Client: The target is an ester cyclase from Actinomycetes, with this sequence: MLATQIHQRQWKAVEKYDWEDMRSLYHPDYIYTDNTGTQFPETDTPVAVMRHLHTAFPDVRFSYQDFHSGKADTVSVVEVVCRGTHLGPLGDIPPTGRTVVSHACHVIEVRDRLIYRERDYFDTLSILRQIGAASGR

The starting nanobody is: EVQLVESGGGLVQPGRSLTLSCAASGFTVDDYTMGWYRQAPGKQRELVAAIAGEYIAYADSVKGRFTISRDNAKNSIYLQMNSLRPEDTALYYCARNEILENDNVHEYWGQGTQVTVSS

Predicted complex (target, then binder):
Amino acid sequence: MLATQIHQRQWKAVEKYDWEDMRSLYHPDYIYTDNTGTQFPETDTPVAVMRHLHTAFPDVRFSYQDFHSGKADTVSVVEVVCRGTHLGPLGDIPPTGRTVVSHACHVIEVRDRLIYRERDYFDTLSILRQIGAASGR
Amino acid sequence: EVQLVESGGGLVQPGRSLTLSCAASGFTVDDYTMGWYRQAPGKQRELVAAIAGEYIAYADSVKGRFTISRDNAKNSIYLQMNSLRPEDTALYYCARNEILENDNVHEYWGQGTQVTVSS
Repeated sequence: MLATQIHQRQWKAVEKYDWEDMRSLYHPDYIYTDNTGTQFPETDTPVAVMRHLHTAFPDVRFSYQDFHSGKADTVSVVEVVCRGTHLGPLGDIPPTGRTVVSHACHVIEVRDRLIYRERDYFDTLSILRQIGAASGR
Repeated sequence: EVQLVESGGGLVQPGRSLTLSCAASGFTVDDYTMGWYRQAPGKQRELVAAIAGEYIAYADSVKGRFTISRDNAKNSIYLQMNSLRPEDTALYYCARNEILENDNVHEYWGQGTQVTVSS
């Protein structure tokens, strides 16, 4: 019950843009692994990722299924669908005005009632194709 | 049936202003992402301005000169174009996006209105 409860609180903070509450959820030894396998040990990384997302897609909305627990409720998994309009810069890509739908699998591991590990799985190429930035190369 | 009809294009001198209109039928403009796009000869179509709910975005090349607006009573969007330059010469399109039931996205385009800026 612990990991799924912390996971639900994380997503409530994301939905409310409550960055202070979101920051309070992370373990001092936290590591984020992005969808390329690159690791980031900074505890502010999750807030930075969400702020970057809101910059590119200021109308972004999330819908998600039930939270699934594993490993004696020390791991929680959720499938998330992100919907938004490309109305701000996405890296070097200027806004295109196109609507984007992205499917993600989001995983946390909890230690000491805090998010200890976080992994994010989504398809960057799908996003780039939907905004017209992918040439198939 | 969804229809988008642009109007207000024309030939103008540099530094002048034009207002483009896009009259929509078959849907309510406030419920969708709406935008203005332009295509100059030999170039790819590019975003000029978009409006989605309360959010507005502009291409860098038009910020401070162009303004997108929505009039729900007339079911229309507008593009106020001030301080026009020769590089603004293009065919201007109104567009609507929607997400379908299975998360596929469709775009609807008008036929376009020509804006020509030359002395």

Consultant: All structures and binding effects discussed here are computed predictions, not measurements.

Client: What does A50V do to the starting design, our first reference?

Consultant: A50V is predicted to diminish binding sharply. The binder's Ala50, in CDR2, only grazes target Leu87 and Gly97, and with valine there is no reliable bound arrangement. Valine adds two methyl groups close to the backbone, so a plausible reading is that this spot has little spare room.

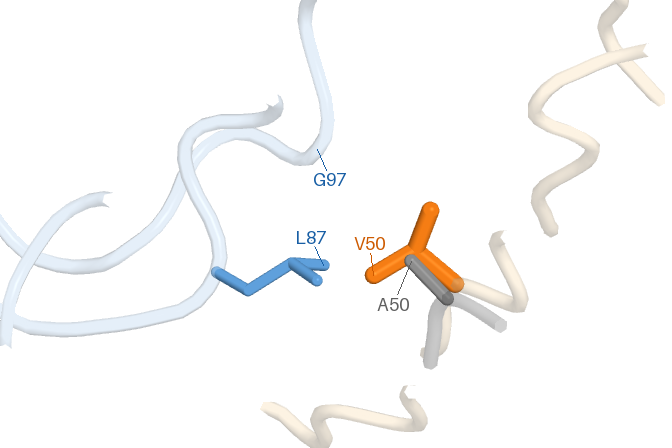
A50V is shown with the old side chain in gray, the new one in orange, and target Leu87 and Gly97 in blue. In every panel, a dashed line is a polar contact in that particular model; the text follows the consensus of the predictions, so the two can differ.

Client: How about N97H+D103V, both in CDR3?

Consultant: That pair is expected to hurt badly. In the reference, binder Asn97 hydrogen-bonds to the backbone of target Gly97, while binder Asp103 forms a salt bridge with target Arg83 and rests against target Val101. Histidine is bulkier than asparagine, and valine cannot pair with a charge. The variant has no dependable placement, and the blame cannot be divided between its edits.

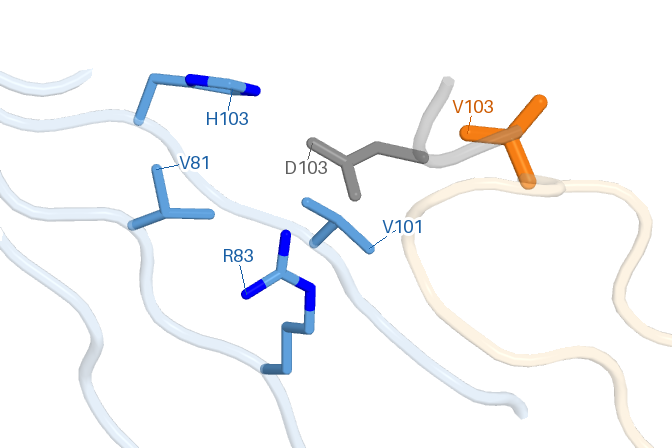
D103V is overlaid on the reference pose, beside target Val81, Arg83, Val101 and His103.

Client: And N97Q+D103I at the same positions?

Consultant: This variant is also predicted to diminish binding, though less severely. Glutamine keeps the amide that reaches the target's Gly97 backbone but carries it one carbon farther out, and isoleucine removes the charge facing target Arg83. Either could matter, and the new contacts are too uncertain to describe.

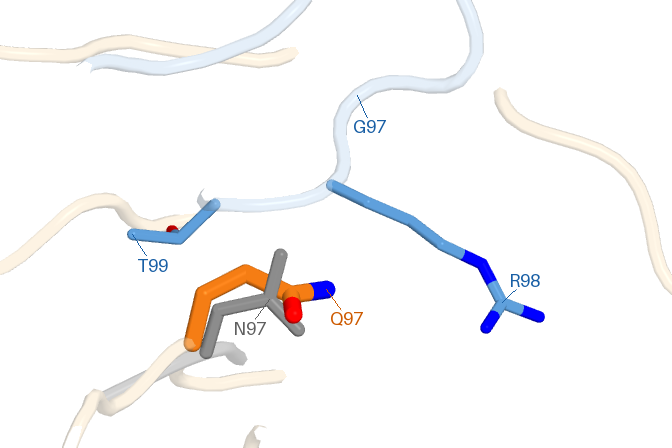
N97Q appears with target Gly97, Arg98 and Thr99.

Client: What happens with Y55D?

Consultant: Y55D is expected to hurt a great deal. The binder's Tyr55, in CDR2, lies against the target loop residues Pro58 and Asp59 and hydrogen-bonds to the Pro58 backbone. Aspartate lacks that reach and broad surface, and it brings a negative charge toward target Asp59. These differences may be why no convincing complex emerges.

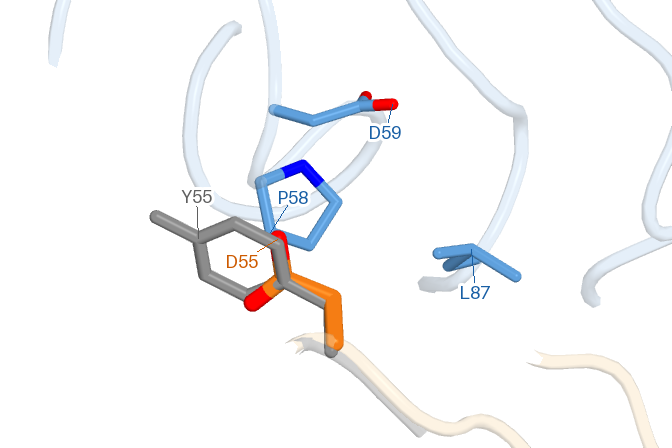
Y55D is drawn with target Pro58, Asp59 and Leu87.

Client: What about D103T by itself?

Consultant: The prediction is diminished binding. Threonine is polar but neutral, so it cannot replace the salt bridge from binder Asp103 to target Arg83. Its own placement is unresolved, but this single edit suggests that the acid is useful, which fits both paired variants that remove it.

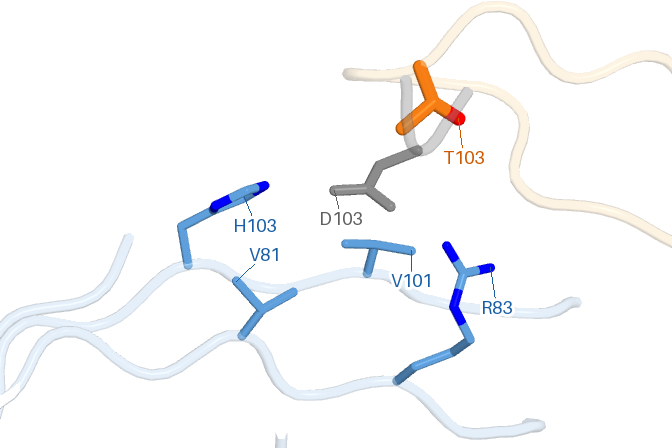
D103T is shown near target Val81, Arg83, Val101 and His103.

Client: And N97G alone?

Consultant: N97G leaves predicted binding about the same. The hydrogen bond to the target's Gly97 backbone disappears, and the new glycine only brushes target Thr99. Meanwhile, binder Glu107 gains packing against target Arg98. The asparagine's bond therefore seems dispensable, or the new packing offsets its loss. The starting design remains the reference.

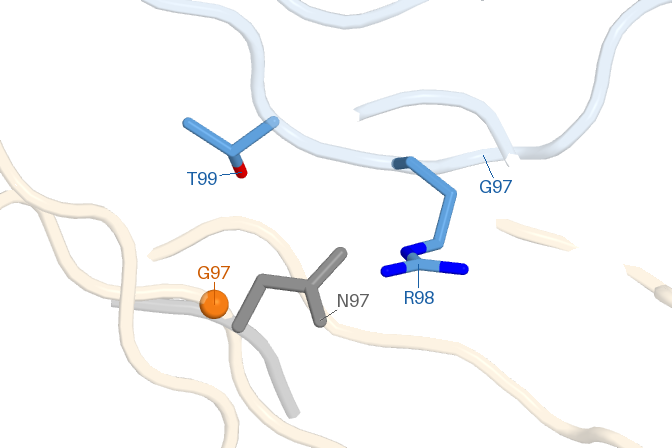
N97G is pictured alongside target Gly97, Arg98 and Thr99.

Client: How does Y58F+E107R fare?

Consultant: It is expected to hurt severely. Binder Tyr58, in CDR2, has only glancing contact with target Pro95, and phenylalanine removes its hydroxyl. Binder Glu107, in CDR3, forms a salt bridge with target Arg98, so arginine would bring two positive charges together. Repulsion is a reasonable suspect, but the variant has no trustworthy pose and neither edit is isolated.

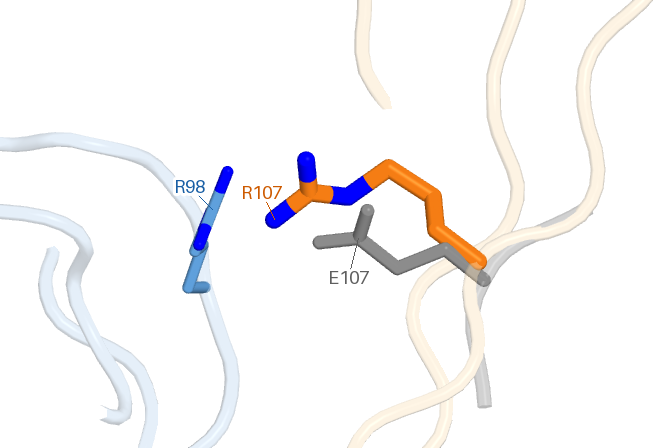
E107R is superimposed on the reference pose, next to target Arg98.

Client: What about D103S+E107N?

Consultant: Binding is predicted to diminish greatly. Two binder acids become neutral, giving up the salt bridges to target Arg83 and Arg98, and the bound arrangement becomes uncertain. Given D103T, losing Asp103 probably contributes. This pair does not tell us whether binder position 107 needs its charge.

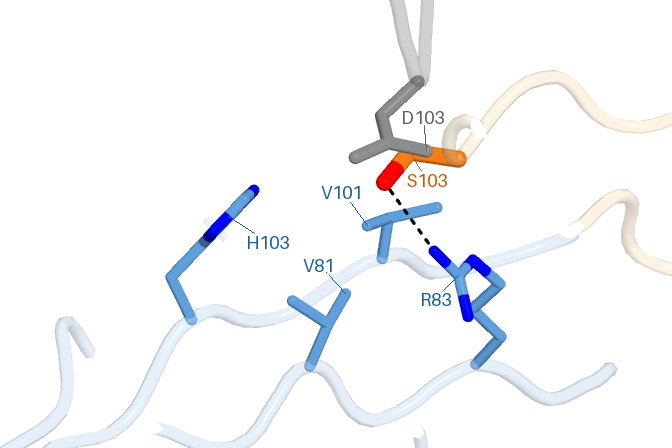
D103S appears beside target Val81, Arg83, Val101 and His103.

Client: And Y55N+D103M?

Consultant: That combination is expected to hurt heavily. Asparagine cannot reproduce the tyrosine ring's coverage of target Pro58 and Asp59, and methionine offers target Arg83 no countercharge. No clear binding mode emerges. Both positions suffer under other single edits, so both may contribute here.

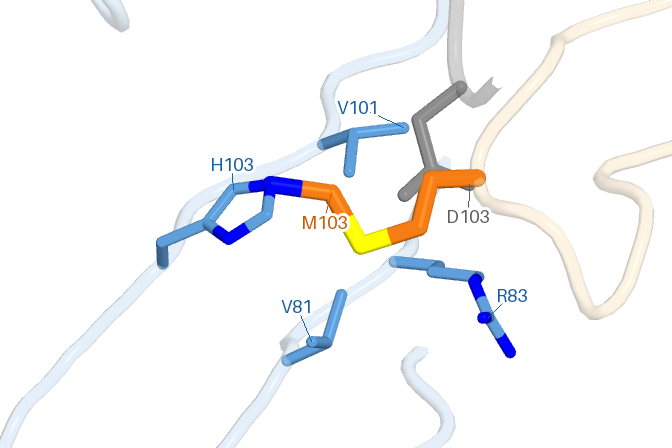
D103M is drawn near target Val81, Arg83, Val101 and His103.

Client: What does Y55R do?

Consultant: Y55R is predicted to diminish binding steeply. Arginine might look like a partner for target Asp59, yet the variant cannot be placed reliably. With both an acid and a base faring poorly here, I infer that the target's Pro58 loop suits tyrosine's ring and hydrogen bond better than a charge.

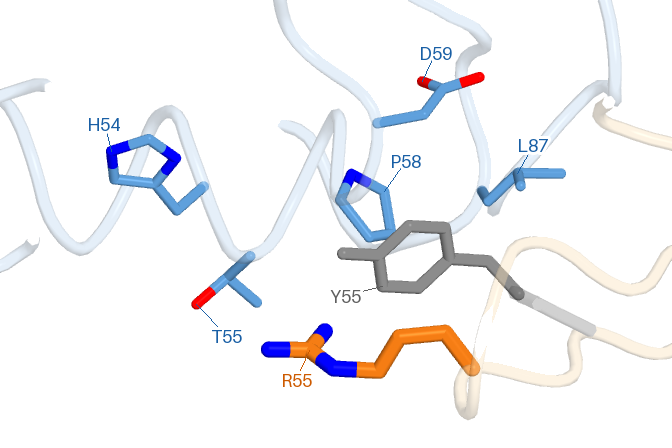
Y55R is shown with target His54, Thr55, Pro58, Asp59 and Leu87.

Client: What about T33P, in CDR1?

Consultant: T33P is predicted to boost binding greatly, and this variant becomes the reference. Binder Thr33 hydrogen-bonds to target Thr85 and packs against it, whereas proline only skims target Thr85 and Thr99. Binder Asn97 also gains packing against target Thr99. Those contacts hardly explain so large a gain. Proline restricts the backbone and might hold CDR1 in a favorable shape, but that is conjecture.

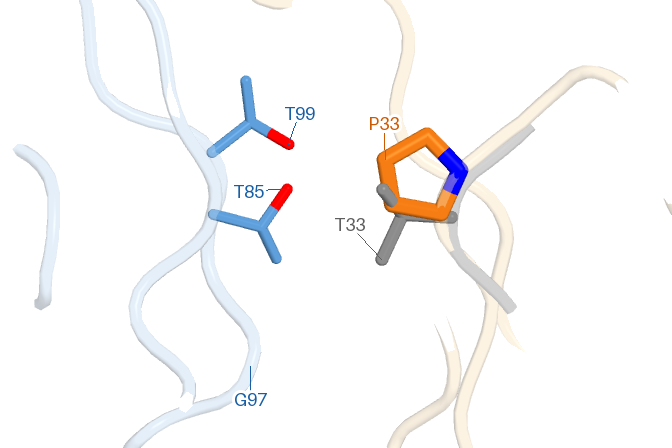
T33P is pictured with target Thr85, Gly97 and Thr99.

Client: With Pro33 carried forward, how does V105T do?

Consultant: V105T is expected to help, so it joins T33P in the reference. Threonine is close to valine in shape, with a hydroxyl replacing one methyl, and this CDR3 residue still rests against target Thr99. Around it, binder Pro33 now packs against Thr99 and binder Glu98 makes a backbone hydrogen bond to it, while binder Asn97 loses its packing there. The benefit may come from better seating along this target strand.

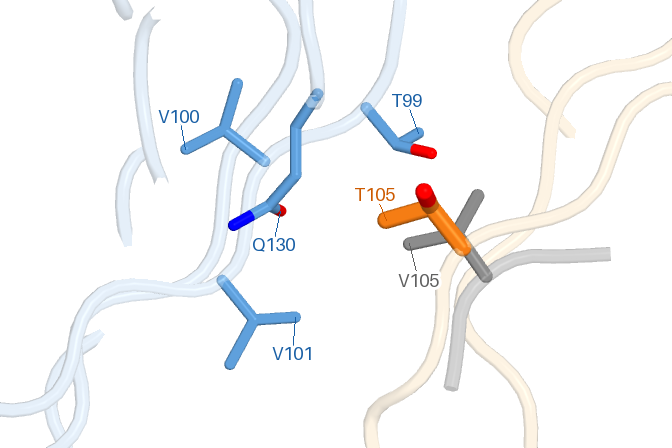
V105T appears with target Thr99, Val100, Val101 and Gln130.

Client: What does E54K do on that background?

Consultant: Predicted binding is essentially unchanged. Neither glutamate nor lysine at this CDR2 position keeps a consistent contact with the target, which probably explains why a charge reversal is tolerated. Binder Glu107 loses its packing against target Arg98 without evident cost. The edit is not kept.

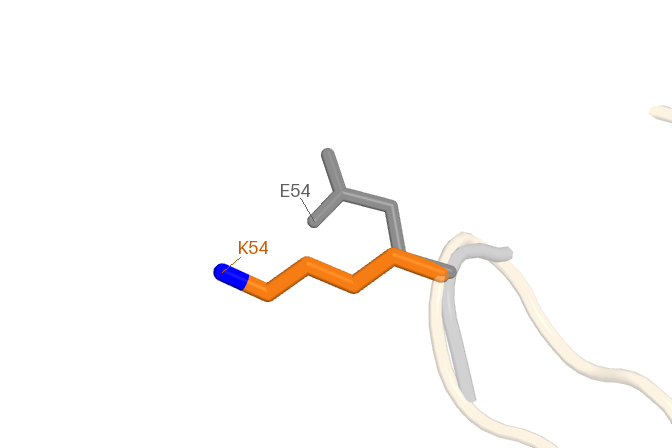
E54K is shown with no target residue near enough to draw.

Client: How about A52I+E98N?

Consultant: The pair is expected to hurt substantially. Binder Ala52, in CDR2, sits against target Thr85, where the larger isoleucine may not fit. Binder Glu98 bonds to target Thr99 through the backbone, which asparagine could in principle preserve. That makes crowding a tempting explanation, but without a credible pose or separate edits, the cause stays open.

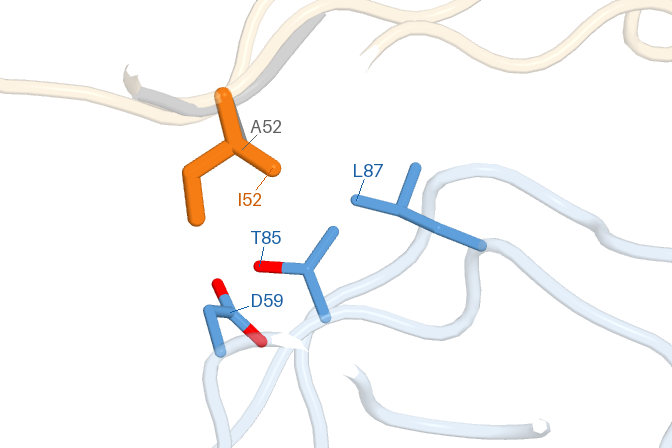
A52I is laid over the reference pose, near target Asp59, Thr85 and Leu87.

Client: What does Y55D do now that the reference has Pro33 and Thr105?

Consultant: Once again, it is predicted to diminish binding sharply. The edit removes the ring that covers target Pro58 and Asp59, along with tyrosine's hydrogen bond to the Pro58 backbone, and no well-defined complex results. The gains in the other loops apparently cannot make up for losing binder Tyr55.

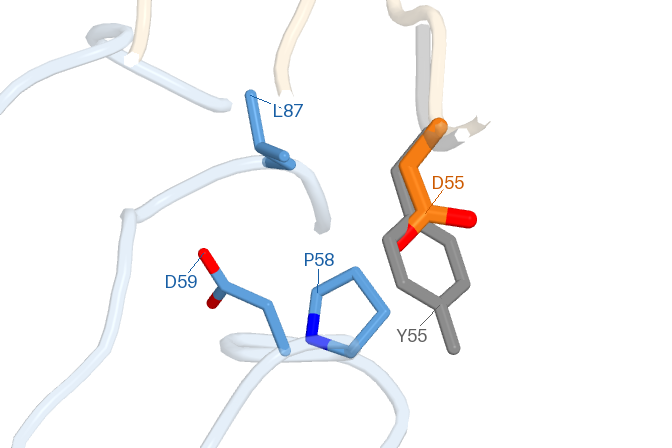
Y55D is overlaid on the reference pose with target Pro58, Asp59 and Leu87.

Client: And I99V, in CDR3?

Consultant: I99V is expected to hurt. Binder Ile99 spans the target strand residues Arg83, Thr99 and Val101, while valine, one carbon smaller, retains only Val101. The binder's framework Tyr37 gains a hydrogen bond to the target's Gly97 backbone, but that seems too little to repay the lost packing. The reference keeps isoleucine.

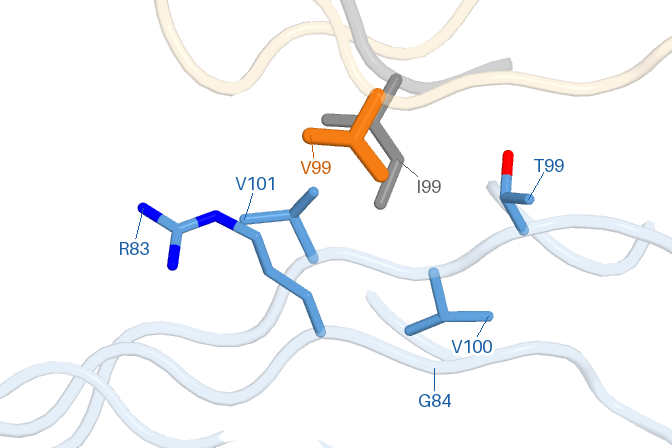
I99V is drawn with target Arg83, Gly84, Thr99, Val100 and Val101.

Client: What about L100D+E107V?

Consultant: Together they are predicted to boost binding, and both enter the reference. Binder position 100 has no persistent target contact as either leucine or aspartate. Binder Val107 gives up the salt bridge to target Arg98 but still packs against that residue, whose long side chain offers nonpolar surface as well as charge. Elsewhere, binder Thr105 gains contact with target Val100, and binder Ala52 loses its packing against target Thr85. The Arg98 salt bridge thus appears dispensable in this setting, though neither edit can be credited alone.

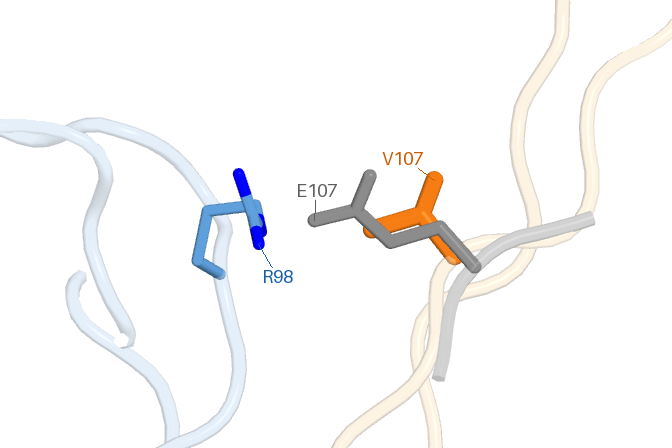
E107V is pictured beside target Arg98.

Client: Which design ranks highest overall?

Consultant: The one carrying T33P+L100D+V105T+E107V. It is predicted to bind far better than the start, and its interface is modelled with confidence. Its sequence is: EVQLVESGGGLVQPGRSLTLSCAASGFTVDDYPMGWYRQAPGKQRELVAAIAGEYIAYADSVKGRFTISRDNAKNSIYLQMNSLRPEDTALYYCARNEIDENDNTHVYWGQGTQVTVSS

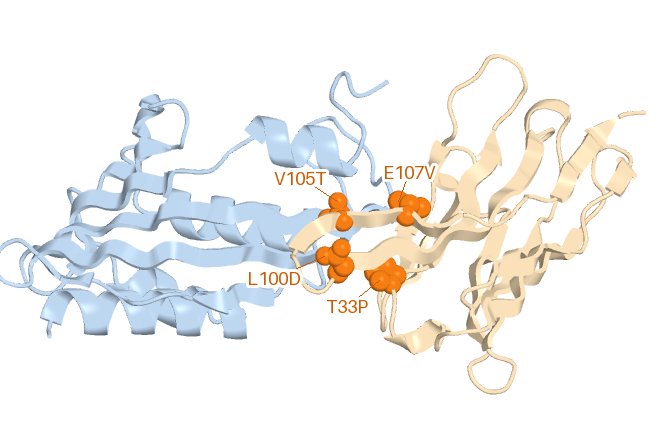
The whole final complex shows the target in pale blue and the binder in pale orange, with side chains that differ from the start as orange spheres.

Client: So what does this target want from a binder?

Consultant: The predictions favor close packing on the target's strands and neighboring loops. On the binder, that means tyrosine at 55 for target Pro58 and Asp59, isoleucine at 99 to span target Arg83, Thr99 and Val101, and aspartate at 103 to pair with Arg83. Proline is favored over threonine at binder position 33, and threonine over valine at 105, both against target Thr99. Valine serves at binder position 107, at least alongside aspartate at 100.

The binder's Tyr37, Leu47 and Ala57 together cover target Leu87 and the stretch from Pro95 to Gly97, although no variant tests them. There is some latitude at binder positions 54 and 97, where lysine and glycine, respectively, make little predicted difference.

The predictions argue against enlarging binder Ala50, swapping Tyr55 for a charged residue, shortening Ile99 or neutralizing Asp103. More tentatively, since the evidence comes from paired edits, they also disfavor bulk at binder position 52 and a positive charge at 107 facing target Arg98.